# Tuning a minibinder against a MerR-type domain

A tryptophan sits on one of the helices of this target, an HTH MerR-type domain-containing protein from Cyanophyceae. Phenylalanines, leucines and a tyrosine share the site with it, along with several arginines. Every structure here, and every effect on binding, is computed rather than measured.

The target: MTTTTAASSLTTAPTYSYKELIRTLSKRLRRRITKSTLSRWMALALIPPNPTGKPRKYSERDVLKIWFIARAIERNRNATLAQERLIDFLENYPCL

The starting binder, 63 residues long: MSEKSVRYLYEMFKEELGGGEDLEVVDEFYEAYDRLADDPDDEEAKREFKDAFDEVKDRIWAQ

Structure prediction before any mutation:
């Protein structure tokens, strides 16, 4: 039947530049995203800040984590809750 | 404990994808979680859960 094992194994591969990250998230969330807003979301999503002097790429997993934080804040207006839910999910299902 | 987080994610997935065939994929994700929760050591259940999650993710990002 269909062999998609290689495709699913790429979910953690770094494929998004910073510009692509903003574009993808803006599309998914249907809104403009400032650098300061994205920085705050990344901190809540436990994504470390860009190292000085190095280009940073982000994985689809990183995009999902940021998307989750943004949507959860939109849904509940509560950044602390959003982070708690994300952390609980990641701790209980590390295989994702 | 972990059910609350999975239910929260399930509801967000449903909101993101809307209805139709995409909703069936989101329901399959929750059912795979439910089977894994019933037998956490079942290797097939683990694989099915990961595959169901990846399918929902791919649908969200295919737009």
């Amino acid at each position: 039947m269909t062999t998609t094992t290689a495709a699913s194994s790429l979910t953690t591969a770094p494929t998004y530049s910073y510009k692509e990250l903003i574009r993808t998230l803006s599309k998914r969330l249907r809104r403009r995203i400032t650098k300061s807003t994205l920085s705050r979301w990344m901190a809540l999503a436990l994504i470390p800040p860009n190292p000085t002097g190095k280009p940073r790429k982000y994985s689809e997993r990183d995009v999902l984590k940021i998307w989750f934080i943004a949507r959860a804040i939109e849904r509940n207006r509560n950044a602390t809750l959003a982070q708690e839910r994300l952390i609980d999910f990641l701790e209980n299902y590390p295989c994702l | 404990m972990s059910e609350k987080s999975v239910r929260y994610l399930y509801e967000m997935f449903k909101e993101e994808l809307g209805g139709g065939e995409d909703l069936e994929v989101v329901d399959e994700f929750y059912e795979a979680y439910d089977r894994l929760a019933d037998d956490p050591d079942d290797e097939e259940a683990k694989r099915e859960f990961k595959d169901a999650f990846d399918e929902v993710k791919d649908r969200i990002w295919a737009q």

The binder's first and third helices make most of the contact, with the second touching target Tyr93. Each mutant is made from the working design, the best so far, and compared with it.

## Tryptophan 61 to lysine

Changing tryptophan 61 to lysine is predicted to weaken binding greatly. On the third helix, Trp61 rests against target Glu60, Val63 and Leu64, whereas the mutant cannot be placed reliably. A flexible, charged chain is probably a poor cover for that largely greasy patch.

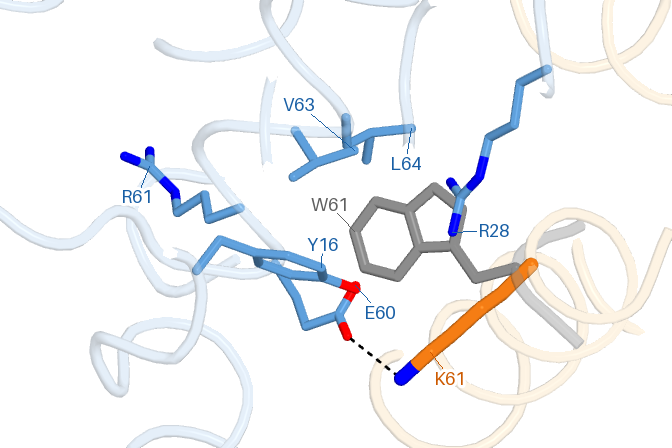
Tryptophan 61 to lysine near target Glu60, Val63 and Leu64, with the old side chain gray, the new one orange and target residues blue. Only one of the repeated predictions is pictured each time, with dashes for its possible hydrogen bonds; the text goes by what most predictions agree on, which may be fewer bonds.

## Glutamine 63 to aspartate

Glutamine 63 to aspartate is predicted to be harmless, with no real gain. The terminal glutamine forms a backbone hydrogen bond to target Lys27; aspartate finds no lasting partner. The salt bridge from binder Lys57 to target Glu60 also goes, suggesting that neither link matters much.

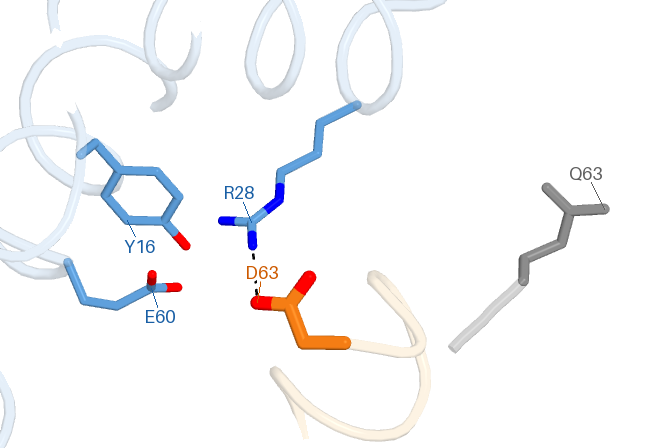
Glutamine 63 to aspartate, with target Tyr16, Arg28 and Glu60.

## Glutamate 16 to arginine, phenylalanine 53 to leucine

Together, glutamate 16 to arginine and phenylalanine 53 to leucine are predicted to be very harmful. Glu16, on the first helix, pairs with target Arg28 and Arg71, while Phe53, on the third, touches target Leu64, Phe89 and Leu96. No dependable complex emerges. Charge repulsion, lost packing or both could be responsible.

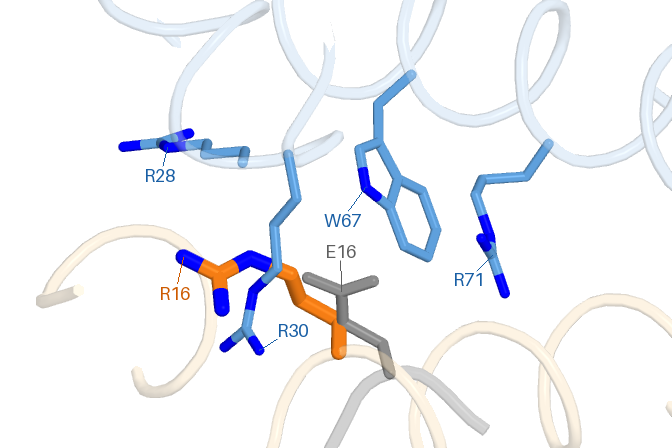
Glutamate 16 to arginine, with target Arg28, Trp67 and Arg71.

## Isoleucine 60 to phenylalanine

Isoleucine 60 to phenylalanine is predicted to strengthen binding. Near the end of the third helix, isoleucine offers only a backbone hydrogen bond to target Arg28. Phenylalanine keeps it and also lies against target Arg28, Leu64 and Trp67. That nonpolar contact plausibly outweighs some packing lost elsewhere on the helix. This becomes the working design.

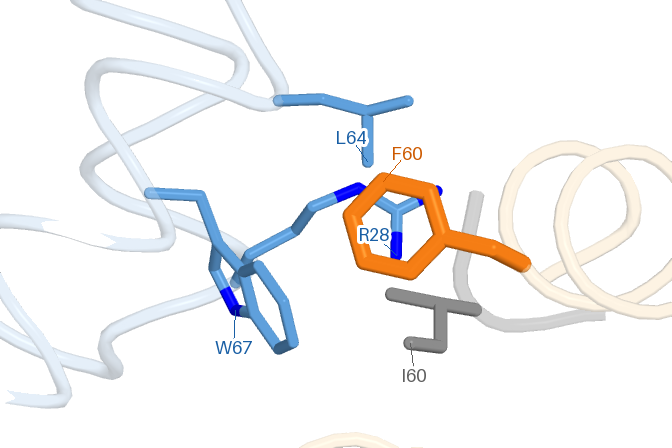
Isoleucine 60 to phenylalanine, with target Arg28, Leu64 and Trp67.

## Lysine 4 to leucine, serine 5 to glutamate

Pairing lysine 4 to leucine with serine 5 to glutamate is predicted to weaken binding sharply. Early in the first helix, Lys4 sits near the like-charged target Arg85, and Ser5 hydrogen bonds to target Asp88 and the Arg85 backbone. The mutant's position is uncertain. Glutamate may crowd and repel Asp88, though the two changes cannot be separated.

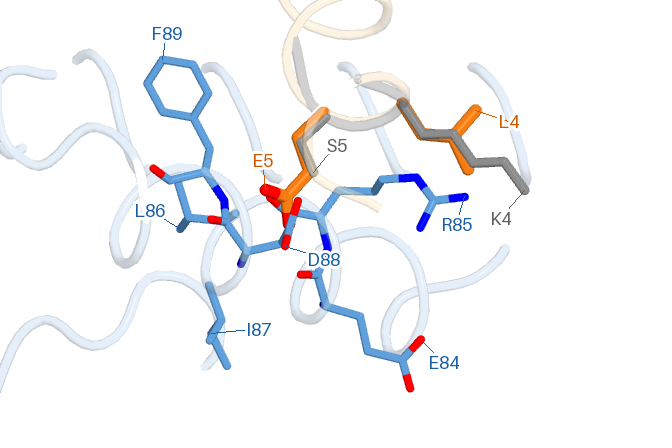
Lysine 4 to leucine and serine 5 to glutamate, with target Arg85, Asp88 and Phe89.

## Glutamate 16 to tyrosine, tyrosine 33 to leucine

Glutamate 16 to tyrosine plus tyrosine 33 to leucine is predicted to do serious harm. The first change removes the acid facing target Arg28 and Arg71, and the second takes a second-helix ring away from target Tyr93. Either loss might explain why no convincing arrangement remains.

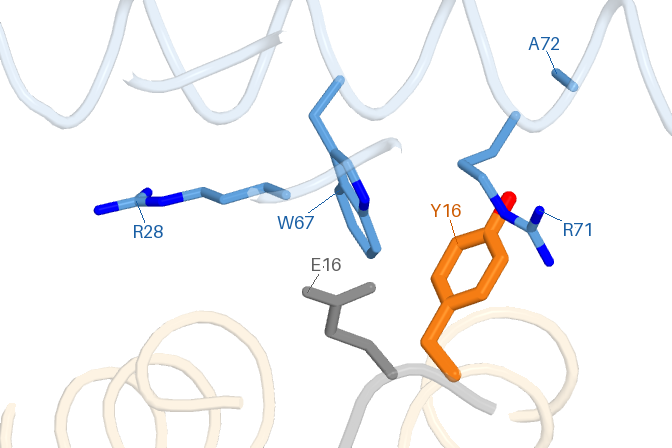
Glutamate 16 to tyrosine, with target Arg28, Trp67 and Arg71.

## Methionine 12 to phenylalanine

Binding is predicted to weaken greatly when methionine 12 becomes phenylalanine. From the first helix, Met12 reaches target Trp67, Phe68, Arg71 and Arg75. A ring seems a reasonable partner for these, yet the mutant has no trustworthy placement, and the contacts do not say why.

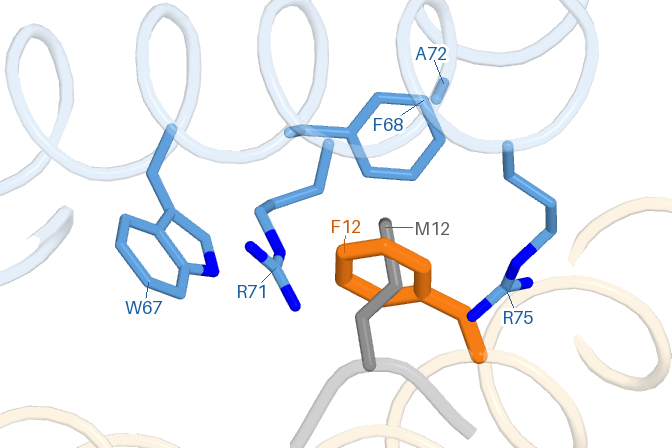
Methionine 12 to phenylalanine, with target Trp67, Phe68 and Arg71.

## Phenylalanine 13 to serine, tryptophan 61 to phenylalanine

Phenylalanine 13 to serine with tryptophan 61 to phenylalanine is predicted to be strongly harmful. Phe13 leans on target Trp67 from the first helix, and Trp61 covers target Val63 and Leu64. The mutant docks unreliably, perhaps because both changes shrink the nonpolar surface.

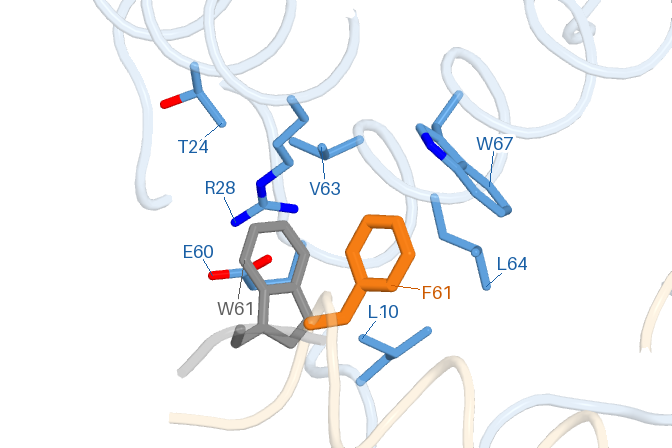
Tryptophan 61 to phenylalanine, with target Val63, Leu64 and Trp67.

## Serine 5 to glycine, methionine 12 to valine

A steep drop in binding is predicted for serine 5 to glycine with methionine 12 to valine, and the binder's position becomes unclear. Glycine lacks the hydroxyl that meets target Asp88, and valine may fall short of target Trp67 and Phe68. Both also favor helices less than the residues they replace.

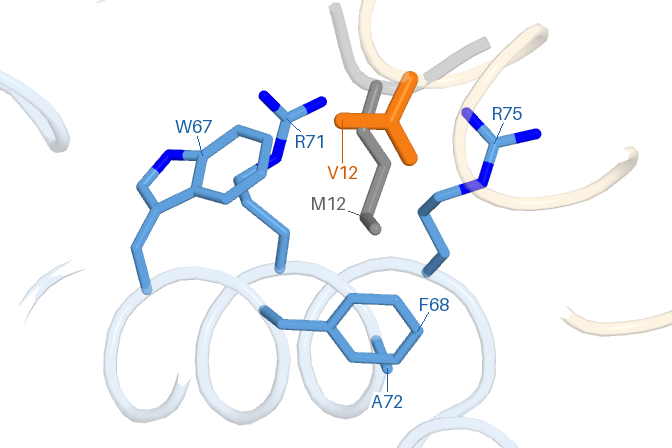
Methionine 12 to valine, with target Trp67, Phe68 and Arg71.

## Methionine 1 to serine, methionine 12 to phenylalanine

Methionine 1 to serine with methionine 12 to phenylalanine is predicted to be helpful. Met1 only grazes target Asp88, and serine holds no contact. Phe12 keeps target Trp67, Phe68 and Arg71, exchanging Arg75 for Ala72 and Arg77. The binder shifts, bringing its Tyr8 against target Leu81 and Ala82.

Phe12 alone fares badly, so its predicted value depends on context, and the contacts do not explain how Ser1 makes the difference. Both changes carry forward.

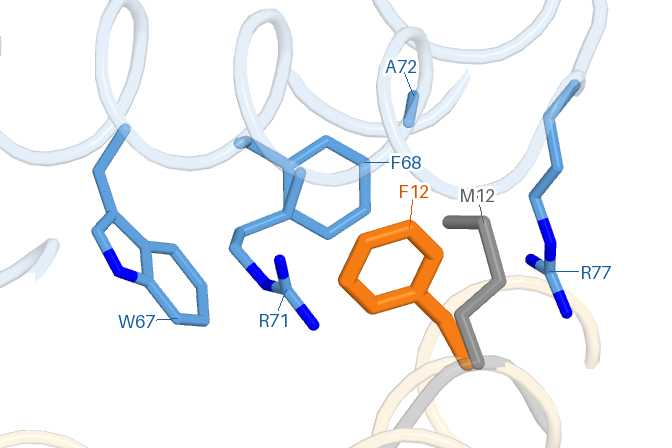
Methionine 12 to phenylalanine, with target Trp67, Phe68, Arg71, Ala72 and Arg77.

## Glutamine 63 to methionine

Glutamine 63 to methionine is predicted to weaken binding. The terminal residue now forms a backbone hydrogen bond to target Arg30, and methionine preserves it. The contacts reveal no clear cause, though an exposed chain end may prefer a polar residue.

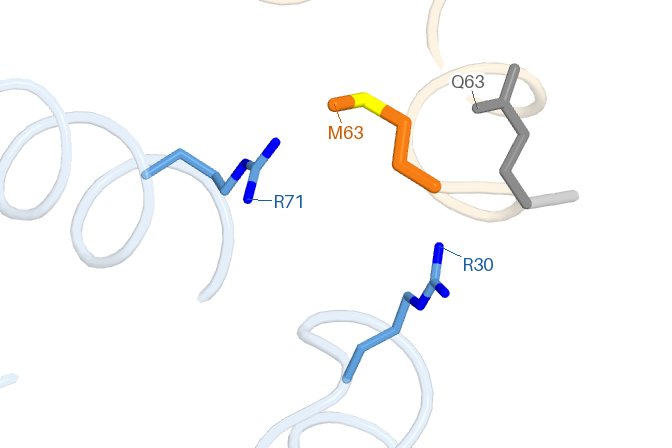
Glutamine 63 to methionine, with target Arg30 and Arg71.

## Glutamate 11 to tyrosine

Glutamate 11 to tyrosine is predicted to be very harmful. This first-helix acid has no persistent target partner, yet the mutant cannot be docked with any certainty. No lost contact accounts for that; one possibility is that negative charge helps near so many target arginines.

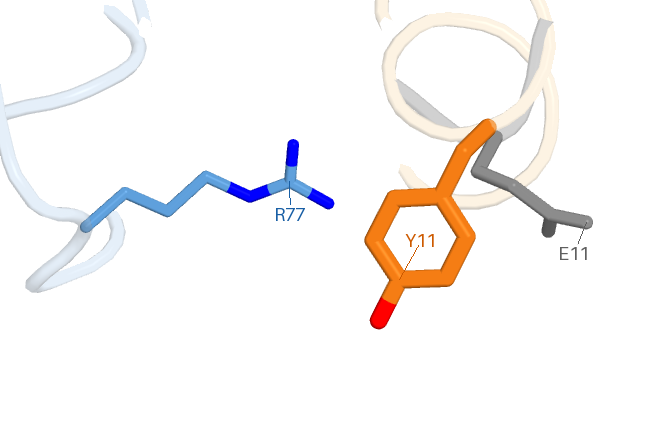
Glutamate 11 to tyrosine, with target Arg77.

## Phenylalanine 60 to glycine

Turning phenylalanine 60 into glycine is predicted to weaken binding severely. In the working design, Phe60 touches just Trp67 on the target. Glycine has no side chain to offer and may loosen the third helix, which could explain why no settled complex appears.

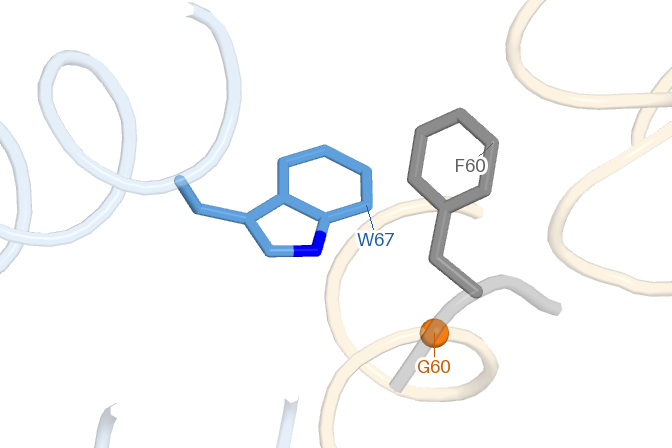
Phenylalanine 60 to glycine, with target Trp67.

## Leucine 36 to phenylalanine

Leucine 36 to phenylalanine is predicted to be harmful. Both side chains reach target Tyr93 from the second helix, so the larger ring gains no partner. It may fit less comfortably, though the contacts show no obvious penalty.

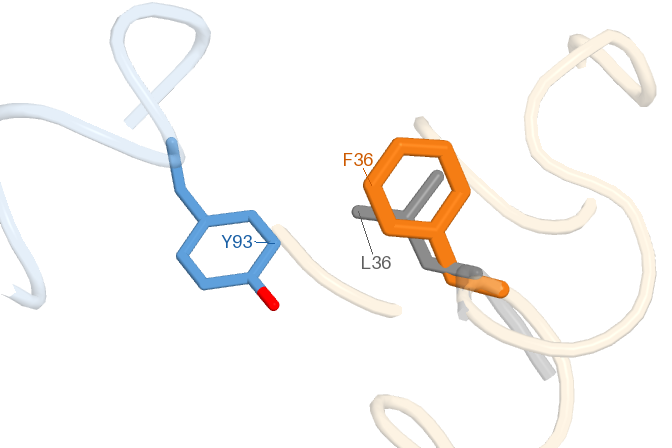
Leucine 36 to phenylalanine, with target Tyr93.

## Phenylalanine 29 to leucine

For phenylalanine 29 to leucine, the prediction is much weaker binding. Phe29 extends from the second helix to target Phe89, while the leucine mutant has no credible placement. The smaller side chain may leave a gap at the interface or within the binder.

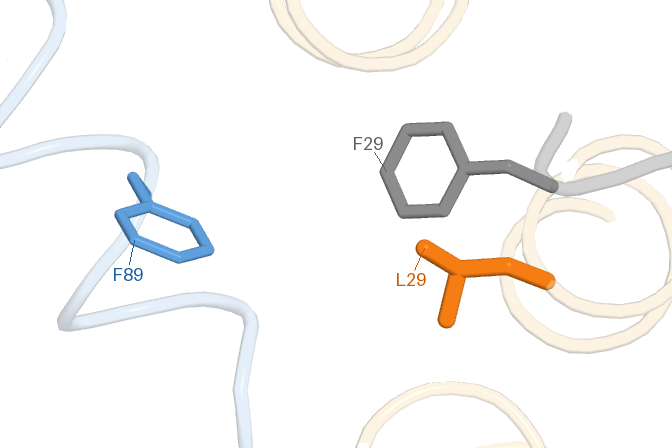
Phenylalanine 29 to leucine, with target Phe89.

## Phenylalanine 60 to valine

Phenylalanine 60 to valine is predicted to strengthen binding. Valine still touches target Trp67, and binder Phe13 regains its contact with that ring. A compact nonpolar group may leave room for its neighbors in the shifted arrangement while supplying contact that glycine cannot. Val60 joins the working design.

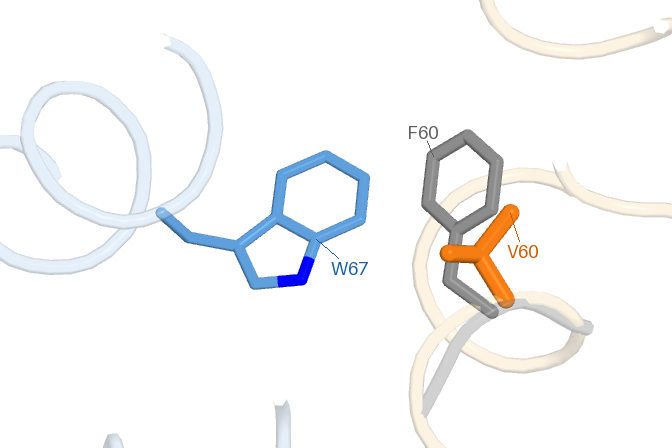
Phenylalanine 60 to valine, with target Trp67.

## Phenylalanine 49 to tryptophan

Phenylalanine 49 to tryptophan is predicted to do considerable harm. On the third helix, Phe49 meets target Phe89, Tyr93 and Leu96; tryptophan retains only Tyr93. Binder Ser2 also loses its hydrogen bond to that tyrosine. The double ring is probably too bulky here.

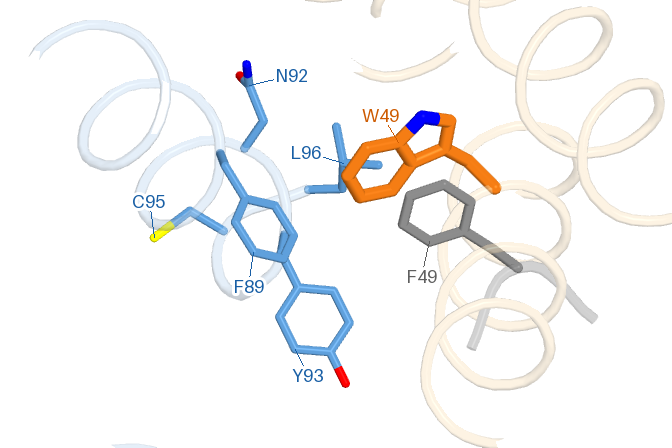
Phenylalanine 49 to tryptophan, with target Phe89, Tyr93 and Leu96.

## Leucine 9 to phenylalanine

Leucine 9 to phenylalanine is predicted to be harmless, leaving binding about the same. Either residue nestles against target Phe68, Leu86 and Phe89 from the first helix, so this spot appears to accept both shapes. The working design keeps leucine.

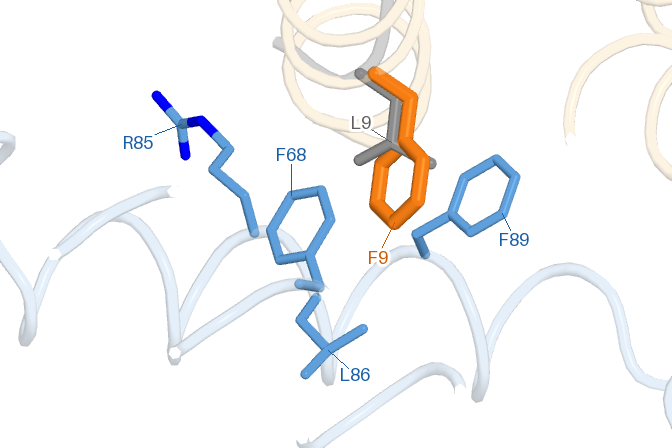
Leucine 9 to phenylalanine, with target Phe68, Leu86 and Phe89.

## The resulting design

The best design carries three changes: methionine 1 to serine, methionine 12 to phenylalanine and isoleucine 60 to valine. It is predicted to bind far better than the starting binder, with a confidently modelled interface.

Its sequence: SSEKSVRYLYEFFKEELGGGEDLEVVDEFYEAYDRLADDPDDEEAKREFKDAFDEVKDRVWAQ

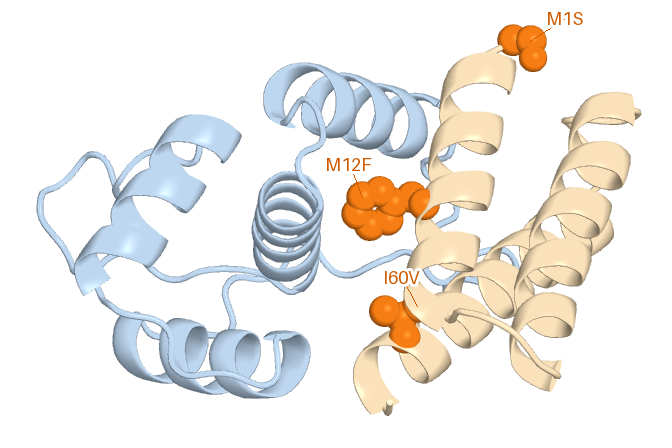
The final complex, with the target pale blue, the binder pale orange and the changed side chains as orange spheres.

## What this target wants

The predictions favor well-fitted nonpolar cover over target Trp67, Phe68, Phe89 and Tyr93. Around Trp67, the binder uses Phe12 (favored alongside Ser1), Phe13, a compact Val60 and the broad ring of Trp61. Position 9 takes leucine or phenylalanine. Toward target Phe89 and Tyr93, phenylalanines at 29 and 49 and leucine at 36 do better than their tested replacements.

At the rim, the favored design keeps Glu15 and Glu16 facing target arginines, a small hydroxyl at position 5 for target Asp88, and glutamate at 11. The evidence for Ser5, Phe13, Glu16, Tyr33 and Phe53 comes only from paired changes, and Glu15 is untested.

The predictions argue against lysine at 61, glycine at 60, tyrosine at 11, methionine at 63, a smaller residue at 29 and extra bulk at 36 or 49.